# Designing a minibinder against a DUF1064 protein

The target is a DUF1064 domain-containing protein from Methanomicrobiales.

Target sequence: MSTAARRLGFSFAPPKKAKAGKQPHRRVVEDGYTFGSETERAFYRVLKLWRAAGRITAIEPHPVFTFQAKFTNARGIRRAARKYTADFRVTLADGSERVFEVKGAKKTKGVVGPFWTLDYKIRRDAVELQYGIAIWTVYPDGGQWIDADTKKPVVWT

Starting binder: MPPTLMDAIRRLAAAVSARSGEPTPPGILAFLDRFDREPPTDTERFLREMDDVIADLLDRFAR

Predicted structure:
Amino acid sequence: MSTAARRLGFSFAPPKKAKAGKQPHRRVVEDGYTFGSETERAFYRVLKLWRAAGRITAIEPHPVFTFQAKFTNARGIRRAARKYTADFRVTLADGSERVFEVKGAKKTKGVVGPFWTLDYKIRRDAVELQYGIAIWTVYPDGGQWIDADTKKPVVWT
Amino acid sequence: MPPTLMDAIRRLAAAVSARSGEPTPPGILAFLDRFDREPPTDTERFLREMDDVIADLLDRFAR
Repeated sequence: MSTAARRLGFSFAPPKKAKAGKQPHRRVVEDGYTFGSETERAFYRVLKLWRAAGRITAIEPHPVFTFQAKFTNARGIRRAARKYTADFRVTLADGSERVFEVKGAKKTKGVVGPFWTLDYKIRRDAVELQYGIAIWTVYPDGGQWIDADTKKPVVWT
Repeated sequence: MPPTLMDAIRRLAAAVSARSGEPTPPGILAFLDRFDREPPTDTERFLREMDDVIADLLDRFAR
């Protein structure tokens, strides 16, 4: 194994034997939290950087919001509550909170943007309206984390 | 000007160096210099490189 491979924190592992239907193993664990992607975990490290700098005082991965309470419809059929889990809730130095959702980046006709779905936007909007909060959708571009609503780097002040 | 992520990384590196009395590791300096001259177009590679630098600095900062 090369010295570079050791310094970057990976090792050669023998290839796994193929199994039909096996999904990729992309779970990433850090500080006891399981992240659904390397992009999400990379943003977690950015949050820790800002905590070390004193601009963030608390980081809560995977906060849960209920955007539609359970109910019984006009036919008497029960419908379960609908929940949304964001990637992070942070507390800023001034005591305010900020909620983040991390999206991968995609390039379309040379323009970088978030890889997101209408389903996500519907759920985000419902949570924002019901809780009176903003969910900051962020994606990586060119060494920065971009606010999907402004298309500018995230403002940390 | 609002602080950038790279500004925060540079400030953390300086704080670590000041506390330890040791210079910032050459590999970290090389990454920062390269980013300024040729920002990456490969988002996945860039995230991995920056991710490693941040992790190293956070570990050193905690010492």

All structures and outcomes here are computed predictions, and none has been checked by experiment.

## Mutant 1

Q: How does I54V, in the binder's third helix, compare with the starting design?

A: It ranks worse. I54 rests against target R45 and L49, whereas the valine mutant cannot be placed reliably on the target. Valine keeps the branched shape but is a carbon smaller, so it may leave this hydrophobic contact underfilled. The starting design stays.

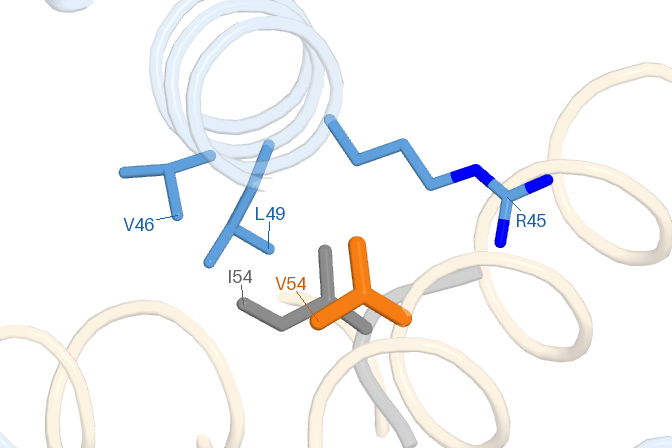
I54V beside target R45, V46 and L49, with the old side chain in gray, the new one in orange and target residues in blue. Dashes in these pictures mark polar contacts in a single prediction; the text goes by what most predictions agree on, which may be fewer bonds.

## Mutant 2

Q: What happens with P3L in the binder's opening loop and F35L in its second helix?

A: The ranking hardly moves. P3 lies against target W50, and leucine there also reaches target R55. Meanwhile, replacing F35 gives up its contact with target G143. The gain and loss may cancel, or neither may matter much. The pair is not kept.

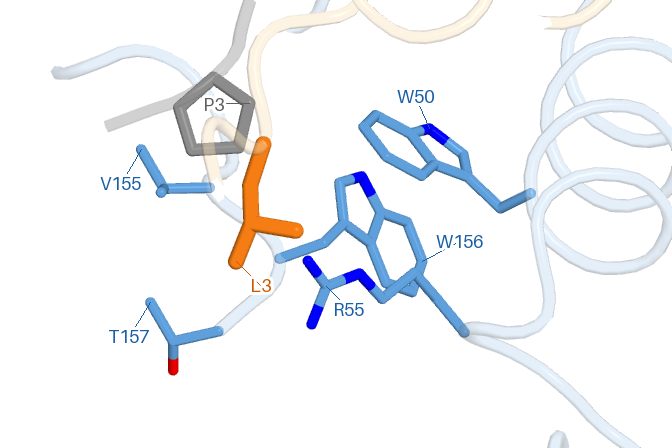
P3L with target W50, R55, V155, W156 and T157.

## Mutant 3

Q: How does the binder fare with L58A, late in helix 3?

A: It ranks far worse and is dropped. L58 leans on target K48, whose long hydrocarbon stem offers a nonpolar surface despite its charged tip. With alanine, the binder's placement becomes uncertain. A lone methyl group probably cannot span the distance that leucine covers.

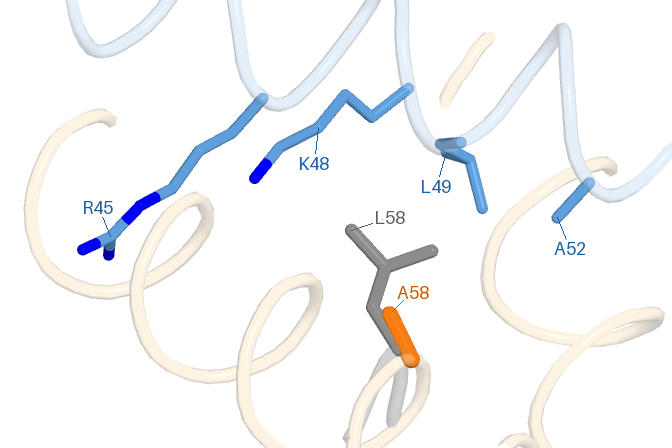
L58A, overlaid on the earlier design's pose, with target R45, K48, L49 and A52.

## Mutant 4

Q: What comes of combining I54V with its helix 3 neighbor A55L?

A: This pair ranks far worse than the starting design, which stands. Originally both binder residues meet target R45, and I54 also meets target L49; the mutant has no dependable bound arrangement. Since I54V alone costs less, A55L appears to add harm, perhaps by crowding a space suited to alanine.

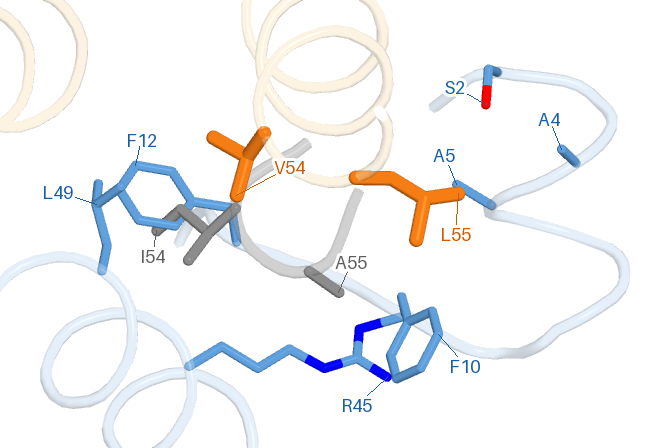
A55L and I54V with target S2, A4, A5, F10, F12, R45 and L49.

## Mutant 5

Q: Where does R48H, in binder helix 3, rank?

A: About level with the starting design, so it is not adopted. R48 has no consistent partner on the target, and histidine only grazes target E38. The position seems too peripheral for this exchange to count.

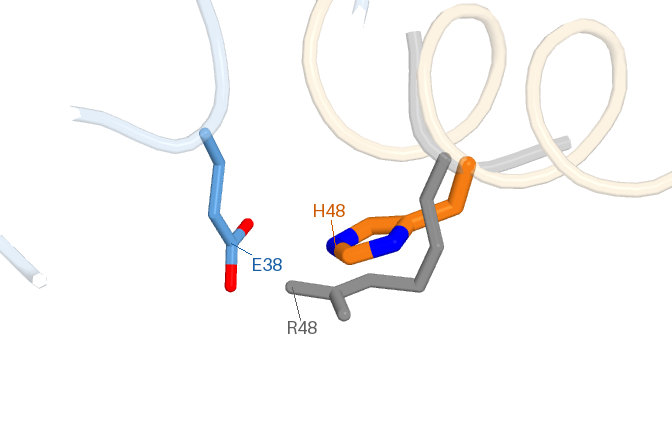
R48H near target E38.

## Mutant 6

Q: What is the effect of M50Y in the same helix?

A: The design ranks worse, and methionine stays. M50 just brushes target G143, and with tyrosine the model cannot settle where the binder sits. Glycine presents little besides backbone, so a rigid aromatic ring may be harder to fit against this loop than a flexible chain.

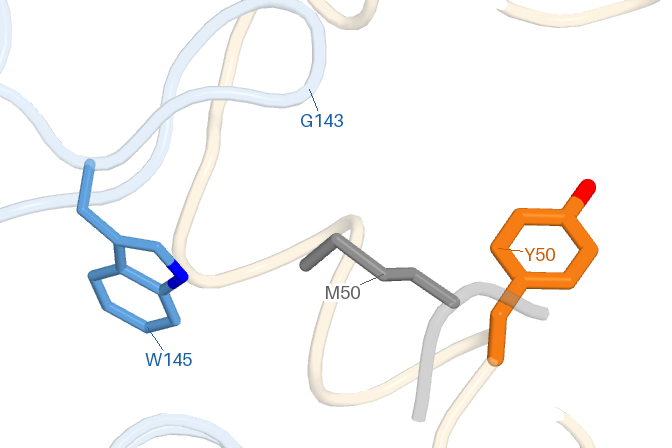
M50Y, overlaid on the earlier design's pose, with target G143 and W145.

## Mutant 7

Q: How does the binder respond to I54M?

A: It ranks far worse and is discarded. The isoleucine's fit against target R45 and L49 gives way to a complex too uncertain to interpret. Both the smaller valine and the longer, unbranched methionine fall short, which suggests that isoleucine's shape matters as well as its hydrophobicity.

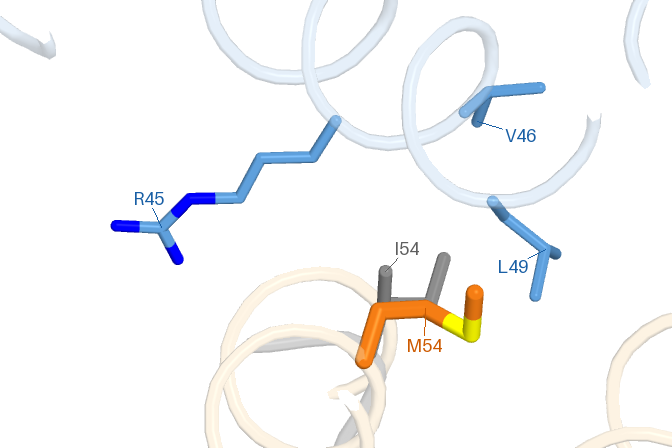
I54M, overlaid on the earlier design's pose, with target R45, V46 and L49.

## Mutant 8

Q: What does A8L do in the binder's first helix?

A: It ranks better, making this the best design so far. Like alanine, leucine sits against L49 and W50 on a target helix, but its larger side chain plausibly covers that hydrophobic patch more fully. Binder P2 also picks up a contact with target V155, which may contribute.

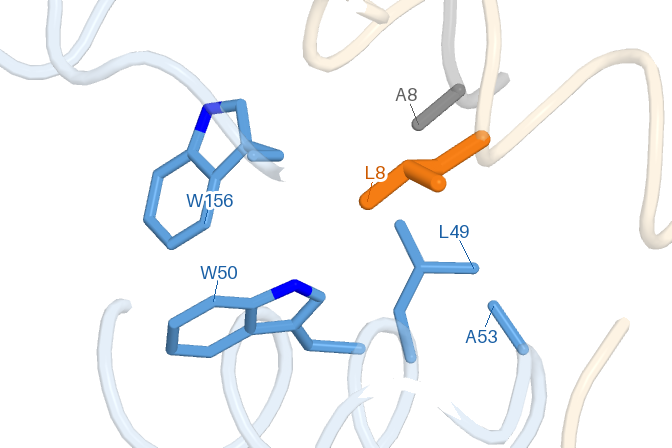
A8L with target L49, W50, A53 and W156.

## Mutant 9

Q: Starting from that design, what follows from L8E in helix 1 together with M50Q in helix 3?

A: The mutant ranks better, and both mutations are carried forward. E8 keeps the leucine's contacts with target L49 and W50 and adds target A53, presumably using its methylene groups as a packing surface. M50 lies against target G143 in the preceding design; Q50 does too, and its amide also forms a hydrogen bond to that glycine's backbone.

The binder shifts on the target as well, and its P3 comes against target W50 and R55. The hydrogen bond is an appealing explanation, since exposed loop backbone suits a polar partner, but the mutations arrive together and neither can take the credit alone.

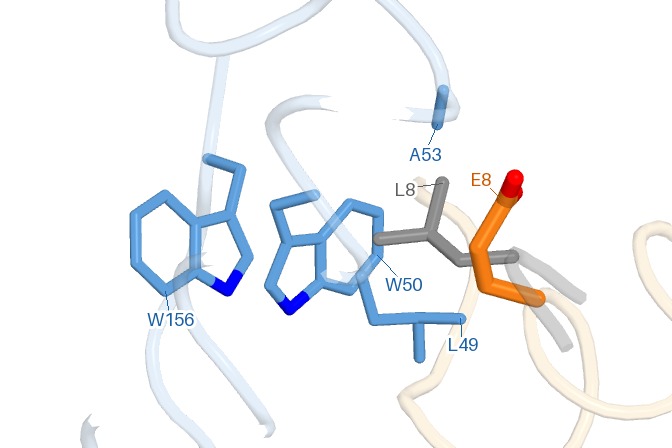
L8E with target L49, W50, A53 and W156.

## Mutant 10

Q: How does D51S, in the middle of binder helix 3, compare with the best design so far?

A: It ranks far better and takes that design's place. D51 forms salt bridges with target R41 and R45, nestles against target A42 and R45, and has a backbone hydrogen bond with R45. Serine gives up the salt bridges, keeps the A42 contact and the backbone bond, and adds a hydrogen bond of its own to R45. Nearby, binder D52 now pairs with target R45, and binder L47 settles against target T39 and A42.

Aspartate looks like the natural partner for arginines, but a charged group is costly to strip of water in a tight space. A small, neutral hydroxyl may let the helix seat more snugly while still meeting the target's polar groups.

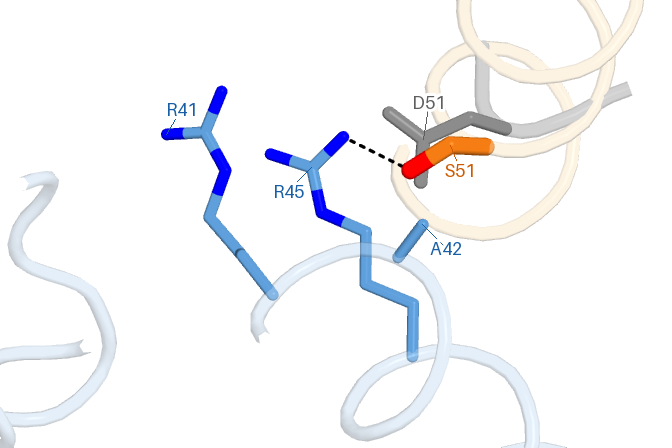
D51S with target R41, A42 and R45.

## Mutant 11

Q: What is the result of F46W, early in binder helix 3?

A: The ranking is essentially unchanged, so phenylalanine remains. F46 contacts target G143, while tryptophan spreads across target P140, D141, G143 and Q144. Binder P40, T43 and I54 also gain contacts, with target G143, P140 and V46 respectively. The contacts do not explain why this wider footprint brings no benefit.

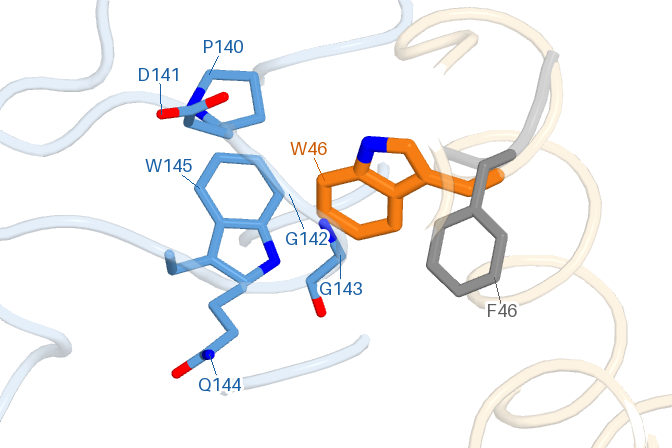
F46W beside the target stretch from P140 to W145.

## Mutant 12

Q: How do L5P in binder helix 1 and S51D in helix 3 fare together?

A: They rank far worse, and neither is kept. L5 touches target V46, and proline touches both V46 and W50. The restored aspartate regains its salt bridge to target R41 but lacks serine's extra hydrogen bond to target R45. Binder Q50 loses its bond to the target G143 backbone, binder D52 its bridge to target R45, and binder L47 its contact with target T39. New packing by binder P3, F35 and T43 does not compensate.

Undoing D51S probably accounts for some of the drop. Proline may also disturb the first helix, but its share cannot be separated here.

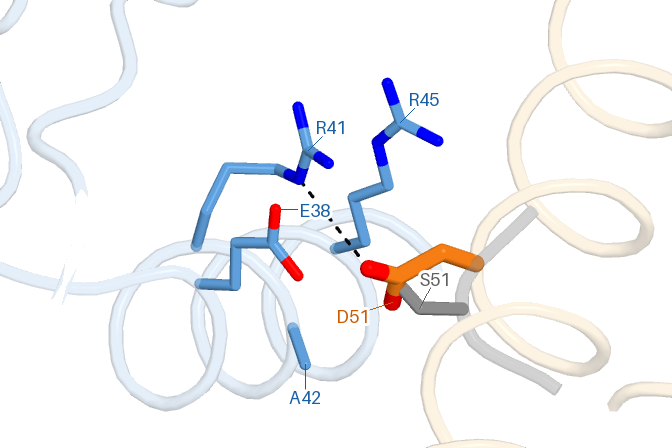
S51D with target E38, R41, A42 and R45.

## Mutant 13

Q: What happens when binder helix 3 takes both D52A and F61L?

A: The mutant ties, roughly, with the best design so far, which is retained. Alanine trades the salt bridge to target R45 for a glancing contact, and binder L47 loses touch with target T39. At binder position 61, either side chain only skims target A52. Unless the mutations offset each other, the salt bridge seems dispensable.

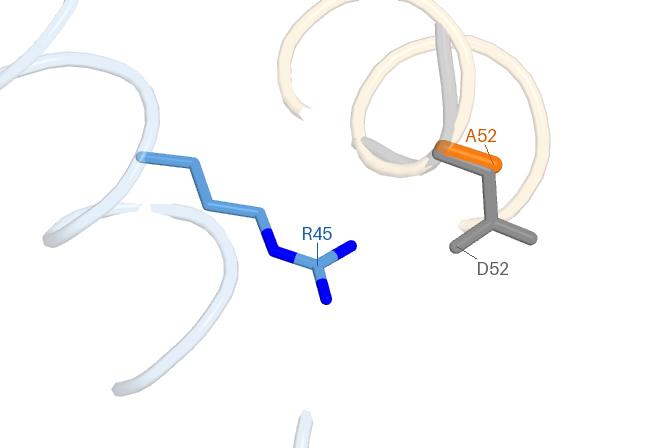
D52A beside target R45.

## Mutant 14

Q: Where does the binder rank with M6E and L12I, both in helix 1?

A: Worse, so the pair is set aside. M6 has a faint contact with target G143, and glutamate finds no lasting partner. L12 rests on target L49, while isoleucine extends to target A52 and A53 as well. Binder E8 gains a salt bridge with target R55 but leaves target L49, and binder I54 adds a contact with target V46.

Altered packing around L49 could be responsible, as could a less stable binder fold. Neither mutation is tested alone, so the cause stays open.

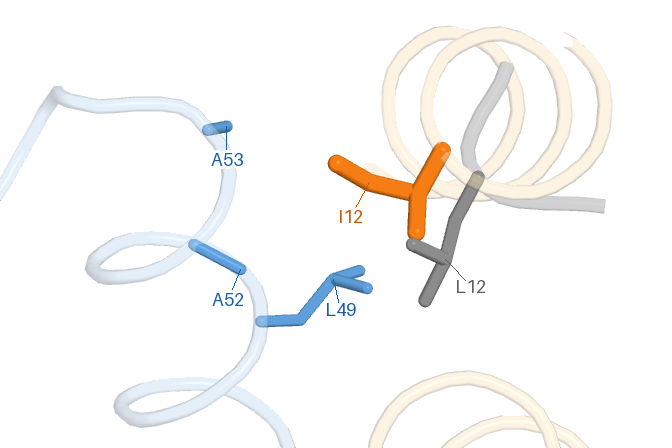
L12I with target L49, A52 and A53.

## Mutant 15

Q: What does F61L do by itself, near the binder's C terminus?

A: It ranks about the same and is not carried forward. Phenylalanine and leucine each make only marginal contact with target A52. This also makes it less likely that F61L masks a cost of D52A in mutant 13.

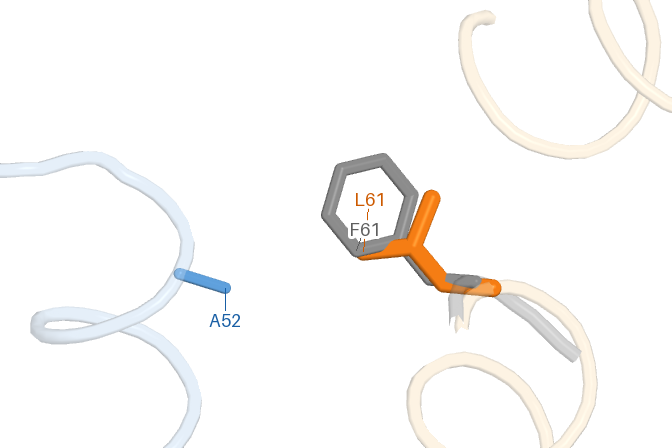
F61L near target A52.

## Mutant 16

Q: How does D56E, in binder helix 3, affect the design?

A: The ranking holds steady, and aspartate stays. Neither side chain engages the target consistently, and the mutation preserves the negative charge, so the target likely sees little difference.

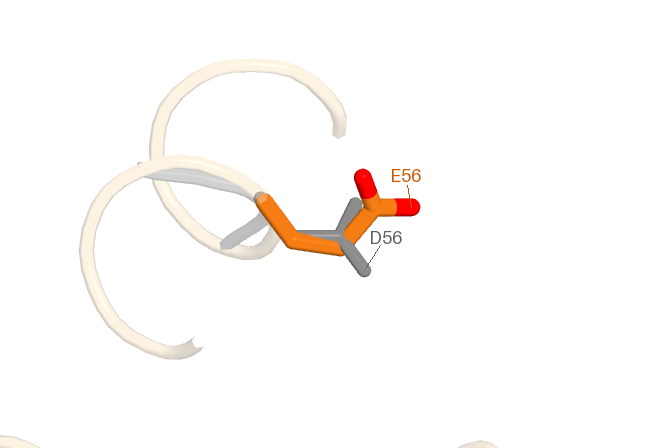
D56E, with no target residue close enough to be drawn.

## The resulting design and what the target favors

The best design overall is mutant 10, which differs from the start by A8E, M50Q and D51S. It ranks far better than the starting design, and its interface is predicted with confidence.

Final binder: MPPTLMDEIRRLAAAVSARSGEPTPPGILAFLDRFDREPPTDTERFLREQSDVIADLLDRFAR

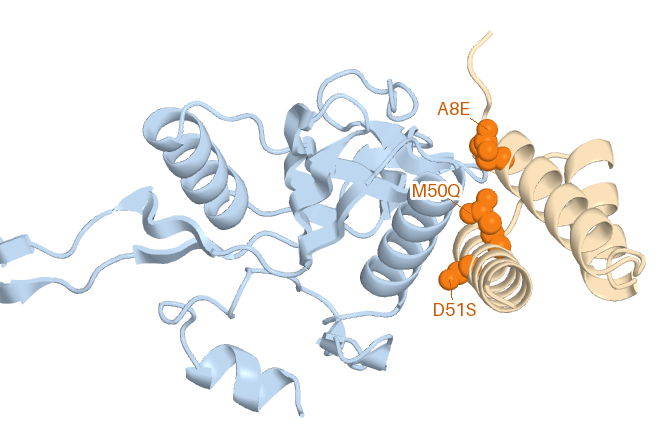
The whole final complex, with the target in pale blue, the binder in pale orange and the side chains that differ from the start as orange spheres.

The predictions favor a binder that covers the target's helical surface from T39 to W50 and reaches its loop around G143. Binder helix 3 carries most of this interface. The clearest preference is at position 51, where small, neutral serine suits target A42 and R45 much more than aspartate does. At position 50, glutamine can hydrogen bond to the target's G143 backbone, though its benefit is seen only alongside E8.

Around these polar residues, the models favor well-fitted hydrophobic side chains: isoleucine at binder position 54 against target R45 and L49, leucine at 58 against target K48 and L49, and probably a small residue at 55. Binder L47 contacts target T39, A42, P140 and W145, but is never varied. On binder helix 1, L5 and L12 cover target V46 and L49, and position 8 appears to want a side chain longer than alanine over target L49 and W50.

The predictions argue against valine or methionine at binder position 54, alanine at 58, tyrosine at 50 and aspartate at 51, and against the pairs I54V with A55L, L5P with S51D, and M6E with L12I. The mutations tried at binder positions 3, 35, 46, 48, 52, 56 and 61 make little difference. On this surface, an extra salt bridge or a broader footprint does not by itself imply stronger predicted binding.